# Minibinder mutations against a Methanobrevibacter DNA methyltransferase

A cysteine with its backbone available for strand pairing marked the binding site on this target, a class I SAM-dependent DNA methyltransferase from Methanobrevibacter. Beside its strand lay a helix offering both nonpolar and charged side chains. All structures here were modelled, so every effect on binding is a prediction rather than a measurement.

Target sequence: MDDVYVELAQMYDKFGISDFSVSFGDSMLKYFDCMYPNETFKKNLDICCGTGTLCGFFKDDGIQTKGVDLSAEMLDVARSKYCDVEFIKCNASEFNDGEVYDFITCTDDALNHITDIEDVKRIVKNANVLLRDGGLFIFDINNFDILTPGEYNKDSFNGYSKLSLVQSRDSDLIKTDVKYYEHDKLIWQKSLFERDYSISKLTQIFNREGFVLDSCSQHFLDEKRSEKWKLIFKKVE

Starting binder sequence: GYKIVRFKINKKLWMEFLEKLPFPPDNIYMWRLPEKGEIVAILDLSGSDDVEEDLRKFEEVTQHIREILEEIQ

Computed backbone of the complex, before any changes:
């Protein structure tokens, strides 16, 4: 798990892969302004923060932010980019620092990569403790309905470099085979796994831990297909 | 600033609505508030190069939402 994500993070800049988390962060700020104009959203916890790009975005907007990730390699990158942000190496399902946050984020399909539902349940339980009353848990999940039965292929190019992704499906488990080429020669290949979580199942998990679904929206791949579901759950007790 | 339009929806139908949602321009945000039984469409006019065109596109999106809601409810 960690090896593939480290290598994918290093490829983001090389292949011009857009940073969904920043776009989503911007939409969160608009949501706060429009839907909660009389509340404060100035303290953030970003779980599965990776290289810290969303934390950097929030810091630049004057939001106090902390990032949590299991990968020491990702956090080394995050700390080198954002020296004024606290980054903690910890399993998201075990994290509790005793602080209280206005909102928690888990973006860029990070929750899908937590393939054990019991870990997701623990994350949600801990999130209730880490949020103030009325605090928000904000995340996205992949819409895997865009997979033709069992398969999806995508190649990306930059000069003599190619990144090839082949996704396949066994029930609700999605496997992505990643291959990286230089000059048509395979340099490395790795596999990663994601769980296709249904919104109804996630809602049940959140409801049992004192949350209600506050917002559900789509991020579109094209006019006919959603790429991601963007979800906001509100702590109500 | 922002332009905001709100729609009422039977909250038991929000998944069916999500499947029919129009593809919005980048400066139009749509938020679904299941517990309130509302859909909120927001046009961000900050930095708009052509306010009249953005308003026209927003009207098209909100009219499409109305048509979907009439179909499913």
């Amino acid at each position: 798990m960690d090896d593939v994500y480290v290598e994918l993070a290093q490829m983001y800049d090389k292949f011009g892969i857009s940073d969904f988390s920043v776009s989503f962060g911007d939409s969160m700020l608009k949501y706060f302004d429009c839907m909660y104009p009389n509340e404060t959203f100035k303290k953030n916890l970003d779980i599965c923060c990776g290289t810290g790009t969303l934390c950097g975005f929030f810091k630049d907007d004057g939001i106090q932010t902390k990032g949590v990730d299991l990968s020491a390699e990702m956090l080394d990158v995050a700390r080198s980019k954002y020296c004024d942000v606290e980054f903690i190496k910890c399993n998201a399902s075990e994290f509790n620092d005793g602080e209280v946050y206005d909102f928690i984020t888990c973006t860029d399909d990070a929750l899908n990569h937590i393939t054990d539902i019991e870990d997701v349940k623990r994350i949600v339980k801990n999130a209730n403790v880490l949020l103030r009353d009325g605090g928000l848990f904000i995340f996205d999940i992949n819409n895997f309905d865009i997979l033709t039965p069992g398969e999806y292929n995508k190649d990306s190019f930059n000069g003599y470099s190619k990144l090839s992704l082949v996704q396949s499906r066994d029930s609700d488990l999605i496997k992505t085979d990643v291959k990286y080429y230089e000059h048509d020669k395979l340099i490395w290949q790795k596999s990663l796994f994601e769980r296709d979580y249904s919104i109804s199942k996630l809602t049940q998990i959140f409801n049992r831990e004192g949350f209600v679904l506050d917002s559900c929206s789509q991020h579109f791949l094209d006019e006919k297909r959603s790429e991601k579901w963007k979800l906001i759950f509100k702590k109500v007790e | 600033g922002y332009k905001i339009v709100r729609f009422k929806i039977n909250k038991k139908l929000w998944m069916e609505f999500l499947e029919k949602l129009p593809f919005p321009p980048d400066n139009i945000y749509m938020w679904r508030l299941p517990e309130k039984g509302e859909i909120v469409a927001i046009l961000d006019l900050s930095g708009s190069d052509d306010v009249e065109e953005d308003l026209r596109k927003f009207e098209e999106v909100t009219q499409h939402i109305r048509e979907i809601l009439e179909e499913i409810q």

The cysteine, target Cys216, formed a backbone hydrogen bond with Arg32 in the second strand of the 73-residue binder. The binder's strands also covered the target helix from Ser27 to Met35, while its first helix and the following loop reached target residues including Leu213, Phe220 and Trp229. Each round mutated the running best, and only favored variants were carried forward.

## 1. Phe23→Leu and Glu35→Leu

The calculation disfavored the paired loop mutations Phe23→Leu and Glu35→Leu. Binder Phe23 had rested against target Phe220, Asp222 and Glu223, and binder Glu35 against target Val212. The variant could not be placed reliably, leaving its contacts and each mutation's share unknown.

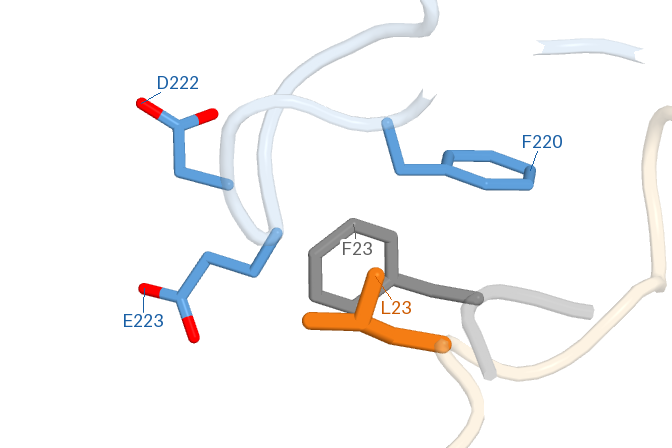
Phe23→Leu is shown near target Phe220, Asp222 and Glu223, with the old side chain gray, the new one orange and target residues blue. In every panel, a dashed line is a polar contact in that particular model; a bond that most other predictions lack is treated as absent in the text.

## 2. Tyr2→His and Pro24→Arg

Tyr2→His in the first strand, combined with Pro24→Arg in a loop, was disfavored. The tyrosine had contacted target Lys30 and Cys34, and the proline target Phe220. No dependable binding geometry emerged. A smaller ring or a looser loop might have contributed.

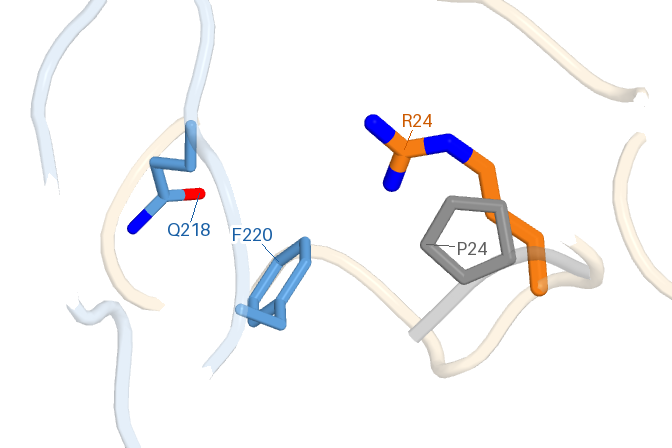
Pro24→Arg is overlaid on the earlier design's pose, beside target Gln218 and Phe220.

## 3. Met30→Val

Met30→Val in the second strand was strongly favored and became the running best. Methionine had only grazed target Ser217, and valine grazed both it and Cys216. Nearby, binder Arg32 gained a hydrogen bond to target Gln218. Beta-branched residues suit strands, so valine may have steadied the pairing strand, although its own contacts explained little.

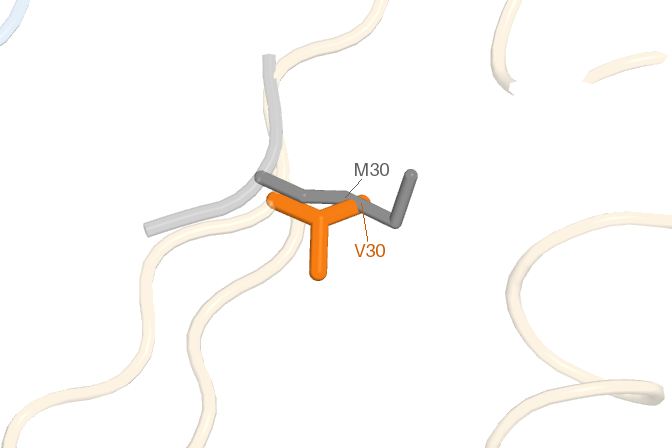
Met30→Val is shown with no target residue close enough to draw.

## 4. Met15→Leu

The calculation was indifferent to Met15→Leu in the first helix, and methionine stayed. Neither side chain touched the target consistently. Binder Arg32 lost its packing against target Cys216 at no evident cost.

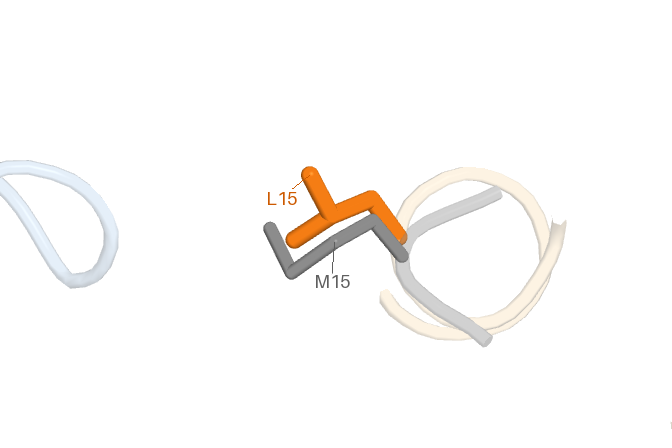
Met15→Leu appears without target residues, as none is within drawing range.

## 5. Arg6→Leu and Trp14→Tyr

Together, Arg6→Leu in the first strand and Trp14→Tyr in the first helix were strongly disfavored. The arginine had merely brushed target Cys34 and Met35, whereas the tryptophan had packed against target Leu213 and Cys216. Shrinking that large ring was a plausible cause, but the mutations were not separated and the variant's placement was uncertain.

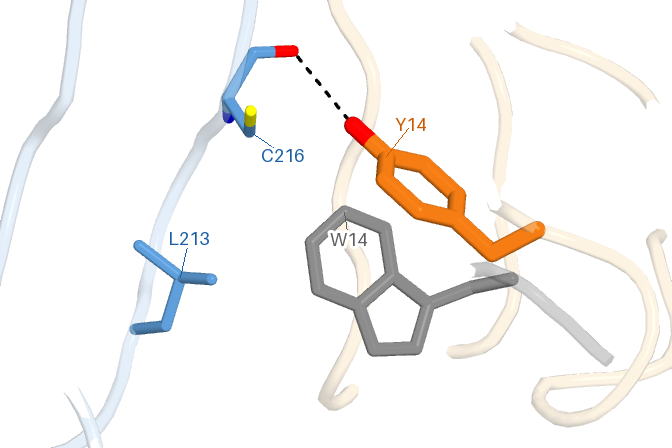
Trp14→Tyr is shown beside target Leu213 and Cys216.

## 6. Leu18→Phe

Leu18→Phe, also in the first helix, was disfavored by the calculation. Leucine had packed against target Trp229, while phenylalanine reached target Cys216 and Gln218 as well. The wider contact did not explain the result, though the rigid ring may have fitted less comfortably.

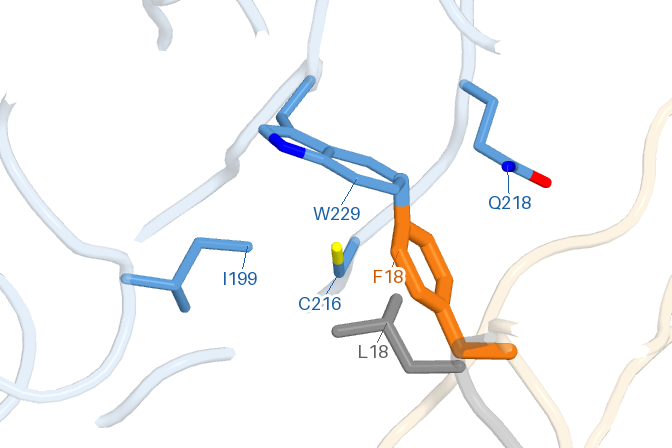
Leu18→Phe is shown among target Ile199, Cys216, Gln218 and Trp229.

## 7. Tyr2→Gln

The calculation strongly disfavored Tyr2→Gln. Tyrosine had lain against target Lys30 and Cys34, but glutamine scarcely reached the lysine. Binder Trp14, Phe23 and Pro24 lost packing with target Cys216, Asp222 and Phe220, respectively, and binder Asp44 came near the like-charged target Asp26. These scattered changes suggested that the aromatic ring helped seat the whole binder.

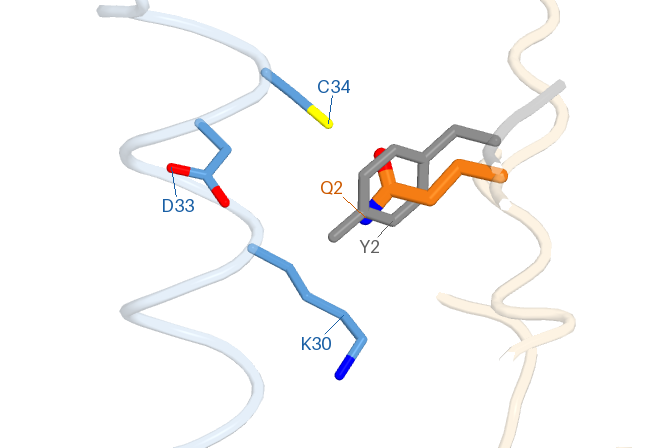
Tyr2→Gln is shown with target Lys30, Asp33 and Cys34.

## 8. Phe23→Tyr and Pro34→Leu

Two loop mutations, Phe23→Tyr and Pro34→Leu, were strongly disfavored as a pair. Tyrosine kept phenylalanine's partners, while leucine kept proline's contact with target Leu213 and added a backbone hydrogen bond to target Asp214. Binder Ile4 gained packing with target Cys34, but binder Arg32 lost its bond to target Gln218 and binder Leu33 left target Ser215. The neighboring strand may have shifted, though neither mutation could be singled out.

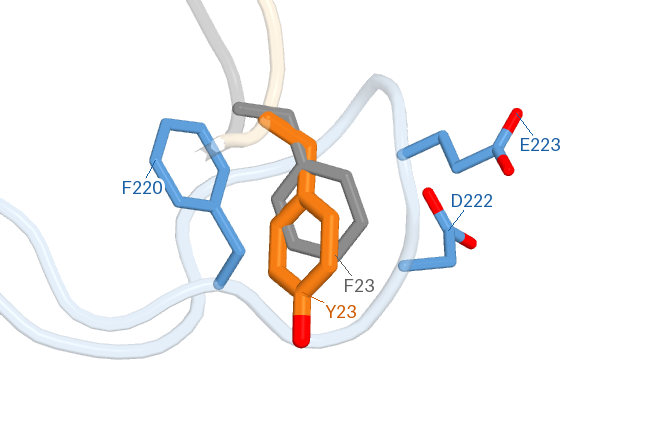
Phe23→Tyr appears alongside target Phe220, Asp222 and Glu223.

## 9. Tyr29→Phe and Glu35→His

Combining Tyr29→Phe in the second strand with Glu35→His in the following loop was strongly disfavored. The tyrosine had met target Ser27 and Lys30, and the glutamate target Val212. Without a trustworthy model of the new complex, the effects of losing a hydroxyl and a negative charge remained unresolved.

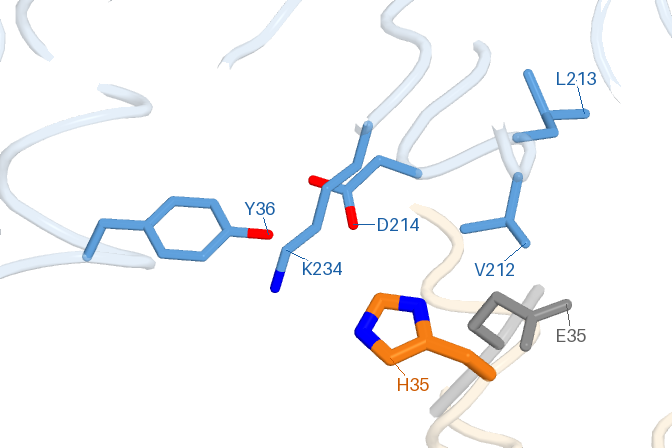
Glu35→His is shown with target Tyr36, Val212, Leu213, Asp214 and Lys234.

## 10. Phe23→Lys

Phe23→Lys was favored by the calculation and joined Val30 in the running best. Lysine gave up contact with target Asp222, still packed against target Phe220 and Glu223, and added a backbone hydrogen bond to the latter. Binder Trp14 and Met15 gained packing with target Ile199, as did binder Leu18 with target Gln218, while binder Tyr2 left target Lys30. A flexible, positive side chain plausibly suited this acidic patch, although no salt bridge appeared.

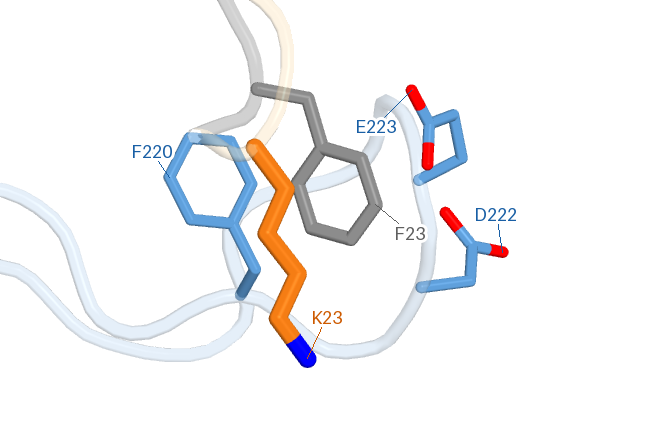
Phe23→Lys is shown near target Phe220, Asp222 and Glu223.

## 11. Pro22→Gly and Pro24→Tyr

The calculation disfavored Pro22→Gly with Pro24→Tyr. Binder position 22 remained at the fringe of target Phe220 and Glu223. Binder Pro24 had packed against target Phe220, whereas tyrosine only skimmed it and Gln218. Reduced packing or a more mobile loop could have been responsible.

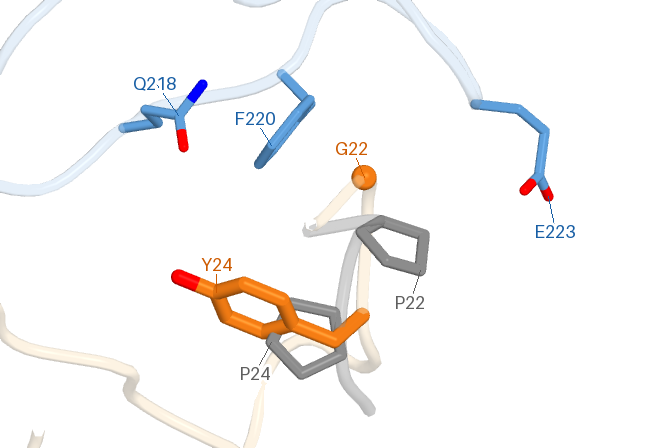
Pro22→Gly and Pro24→Tyr are shown with target Gln218, Phe220 and Glu223.

## 12. Asp44→His

In the third strand, Asp44→His was disfavored. Aspartate's salt bridge with target Lys30 gave way to simple packing. Histidine is larger and mostly neutral, so either bulk or charge may have mattered.

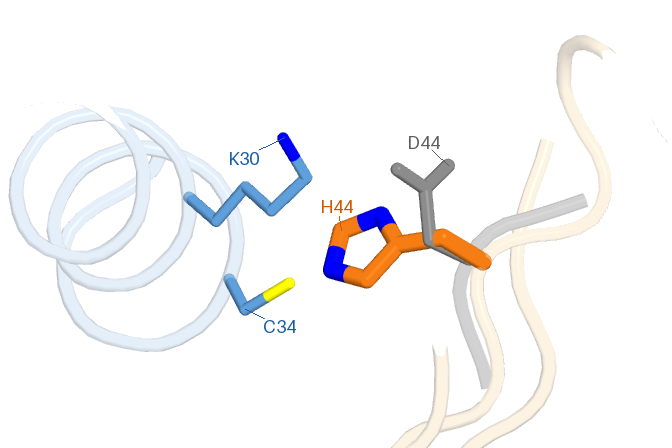
Asp44→His is shown beside target Lys30 and Cys34.

## 13. Ile4→Val and Asp44→Val

The strand mutations Ile4→Val and Asp44→Val were jointly disfavored. Shortening binder Ile4 removed its faint contact with target Cys34, and binder Val44 packed against target Lys30 in place of the salt bridge. A nonpolar branch may have been a poor partner for the lysine's charged tip, but its effect was not isolated.

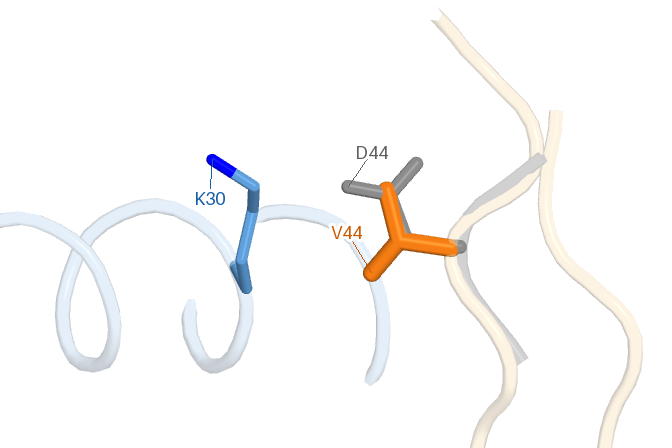
Asp44→Val is shown next to target Lys30.

## 14. Trp31→Leu

Trp31→Leu in the second strand was strongly disfavored by the calculation. Tryptophan had spanned target Lys30, Tyr31 and Met35, of which leucine reached only the tyrosine. Binder Arg32 also lost its bond to target Gln218, and binder Val40 its packing with target Met35. Leucine was probably too small to cover this helix face.

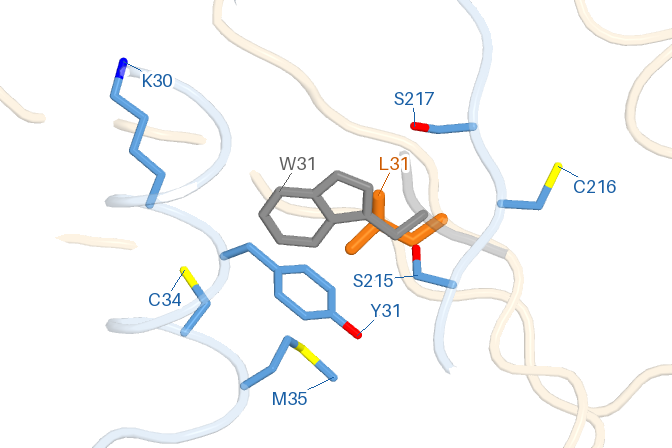
Trp31→Leu is shown among target Lys30, Tyr31, Cys34, Met35, Ser215, Cys216 and Ser217.

## 15. Pro34→Tyr

The calculation strongly disfavored Pro34→Tyr. Proline had contacted target Leu213 and Ser215, while tyrosine kept the former and made a backbone hydrogen bond to target Asp214. Packing increased along the target helix, but binder Trp14 left target Leu213 and binder Leu33 left target Ser215. As in round 8, the added bond accompanied a poorer outcome, suggesting that proline's compact, constrained shape mattered more.

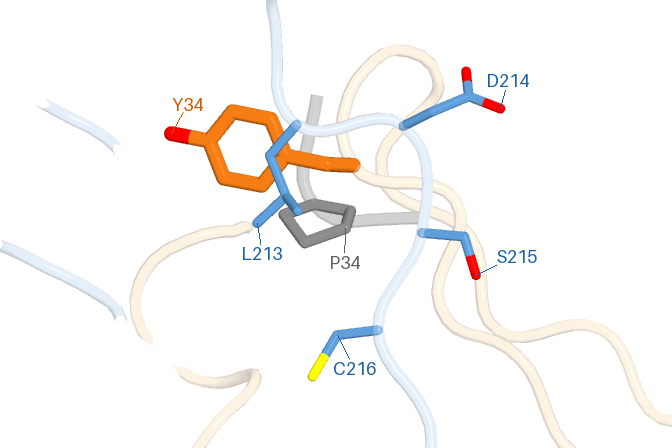
Pro34→Tyr appears with target Leu213, Asp214, Ser215 and Cys216.

## 16. Leu21→Tyr

Leu21→Tyr, in the loop after the first helix, was disfavored. Both side chains made only glancing contact with target Gln218 and Phe220. Binder Arg32 traded packing against target Cys216 for a backbone hydrogen bond to target Ser215, and binder Tyr2 and Ile4 gained packing on the target helix. These mixed changes offered no clear explanation.

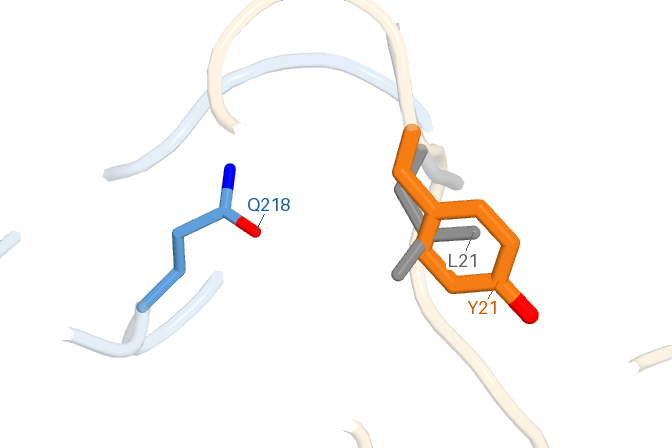
Leu21→Tyr is shown near target Gln218.

## 17. Arg32→Ala and Asp44→Ser

Arg32→Ala with Asp44→Ser was strongly favored, and both entered the running best. Alanine kept the backbone bond to target Cys216 but lost arginine's packing there and its bond to target Gln218. Serine replaced the salt bridge to target Lys30 with packing. Binder Tyr2, Ile4 and Glu19 gained contact with target Lys30, Cys34 and Trp229, respectively, while binder Trp31 left target Lys30 and Met35.

Smaller side chains may have let the binder settle differently. Neither mutation could be credited alone, but the two lost polar interactions were dispensable in this combination.

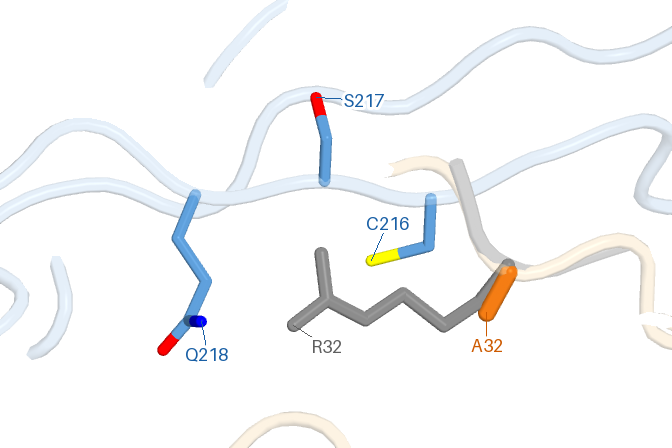
Arg32→Ala is shown beside target Cys216, Ser217 and Gln218.

## 18. Ala32→Val

Ala32→Val was neither favored nor disfavored, so alanine stayed. The backbone bond to target Cys216 persisted. Binder Trp31 gained packing with target Lys230, while binder Met15 and Glu19 lost theirs with target Ile199 and Trp229. Strand pairing apparently accommodated either small side chain.

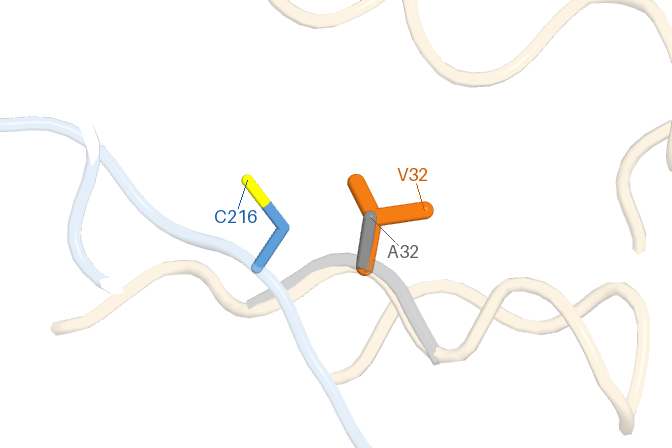
Ala32→Val is shown next to target Cys216.

## The overall best design and the target's preferences

The overall best came from round 17 and carried Phe23→Lys, Met30→Val, Arg32→Ala and Asp44→Ser. The calculation strongly favored it over the start, and its interface was predicted with confidence.

Final binder sequence: GYKIVRFKINKKLWMEFLEKLPKPPDNIYVWALPEKGEIVAILSLSGSDDVEEDLRKFEEVTQHIREILEEIQ

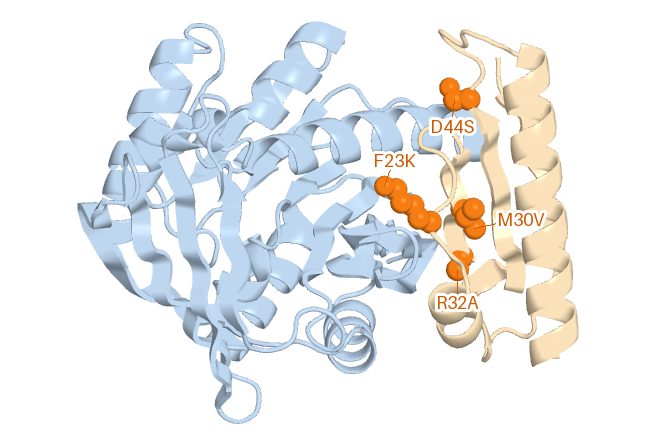
The final complex is shown with the target pale blue, the binder pale orange and side chains that differ from the start as orange spheres.

The predictions favored a binder strand paired with target Cys216, with valine at binder position 30 and alanine or valine at 32. Large aromatics, binder Tyr2 and Trp31, were preferred against the target helix. Binder Trp14 and Leu18 covered the nonpolar surface around target Leu213, Cys216 and Trp229, although Trp14 was never mutated alone. Lysine was preferred to phenylalanine at binder position 23, beside target Phe220 and Glu223, and serine at 44 was favored in combination with Ala32.

The predictions argued against replacing binder Tyr2 or Trp31 with smaller, nonaromatic residues, putting aromatic rings at 18 or 21, or placing histidine at 44. They also favored keeping the binder's loop prolines, especially Pro34, even when a replacement offered an extra hydrogen bond.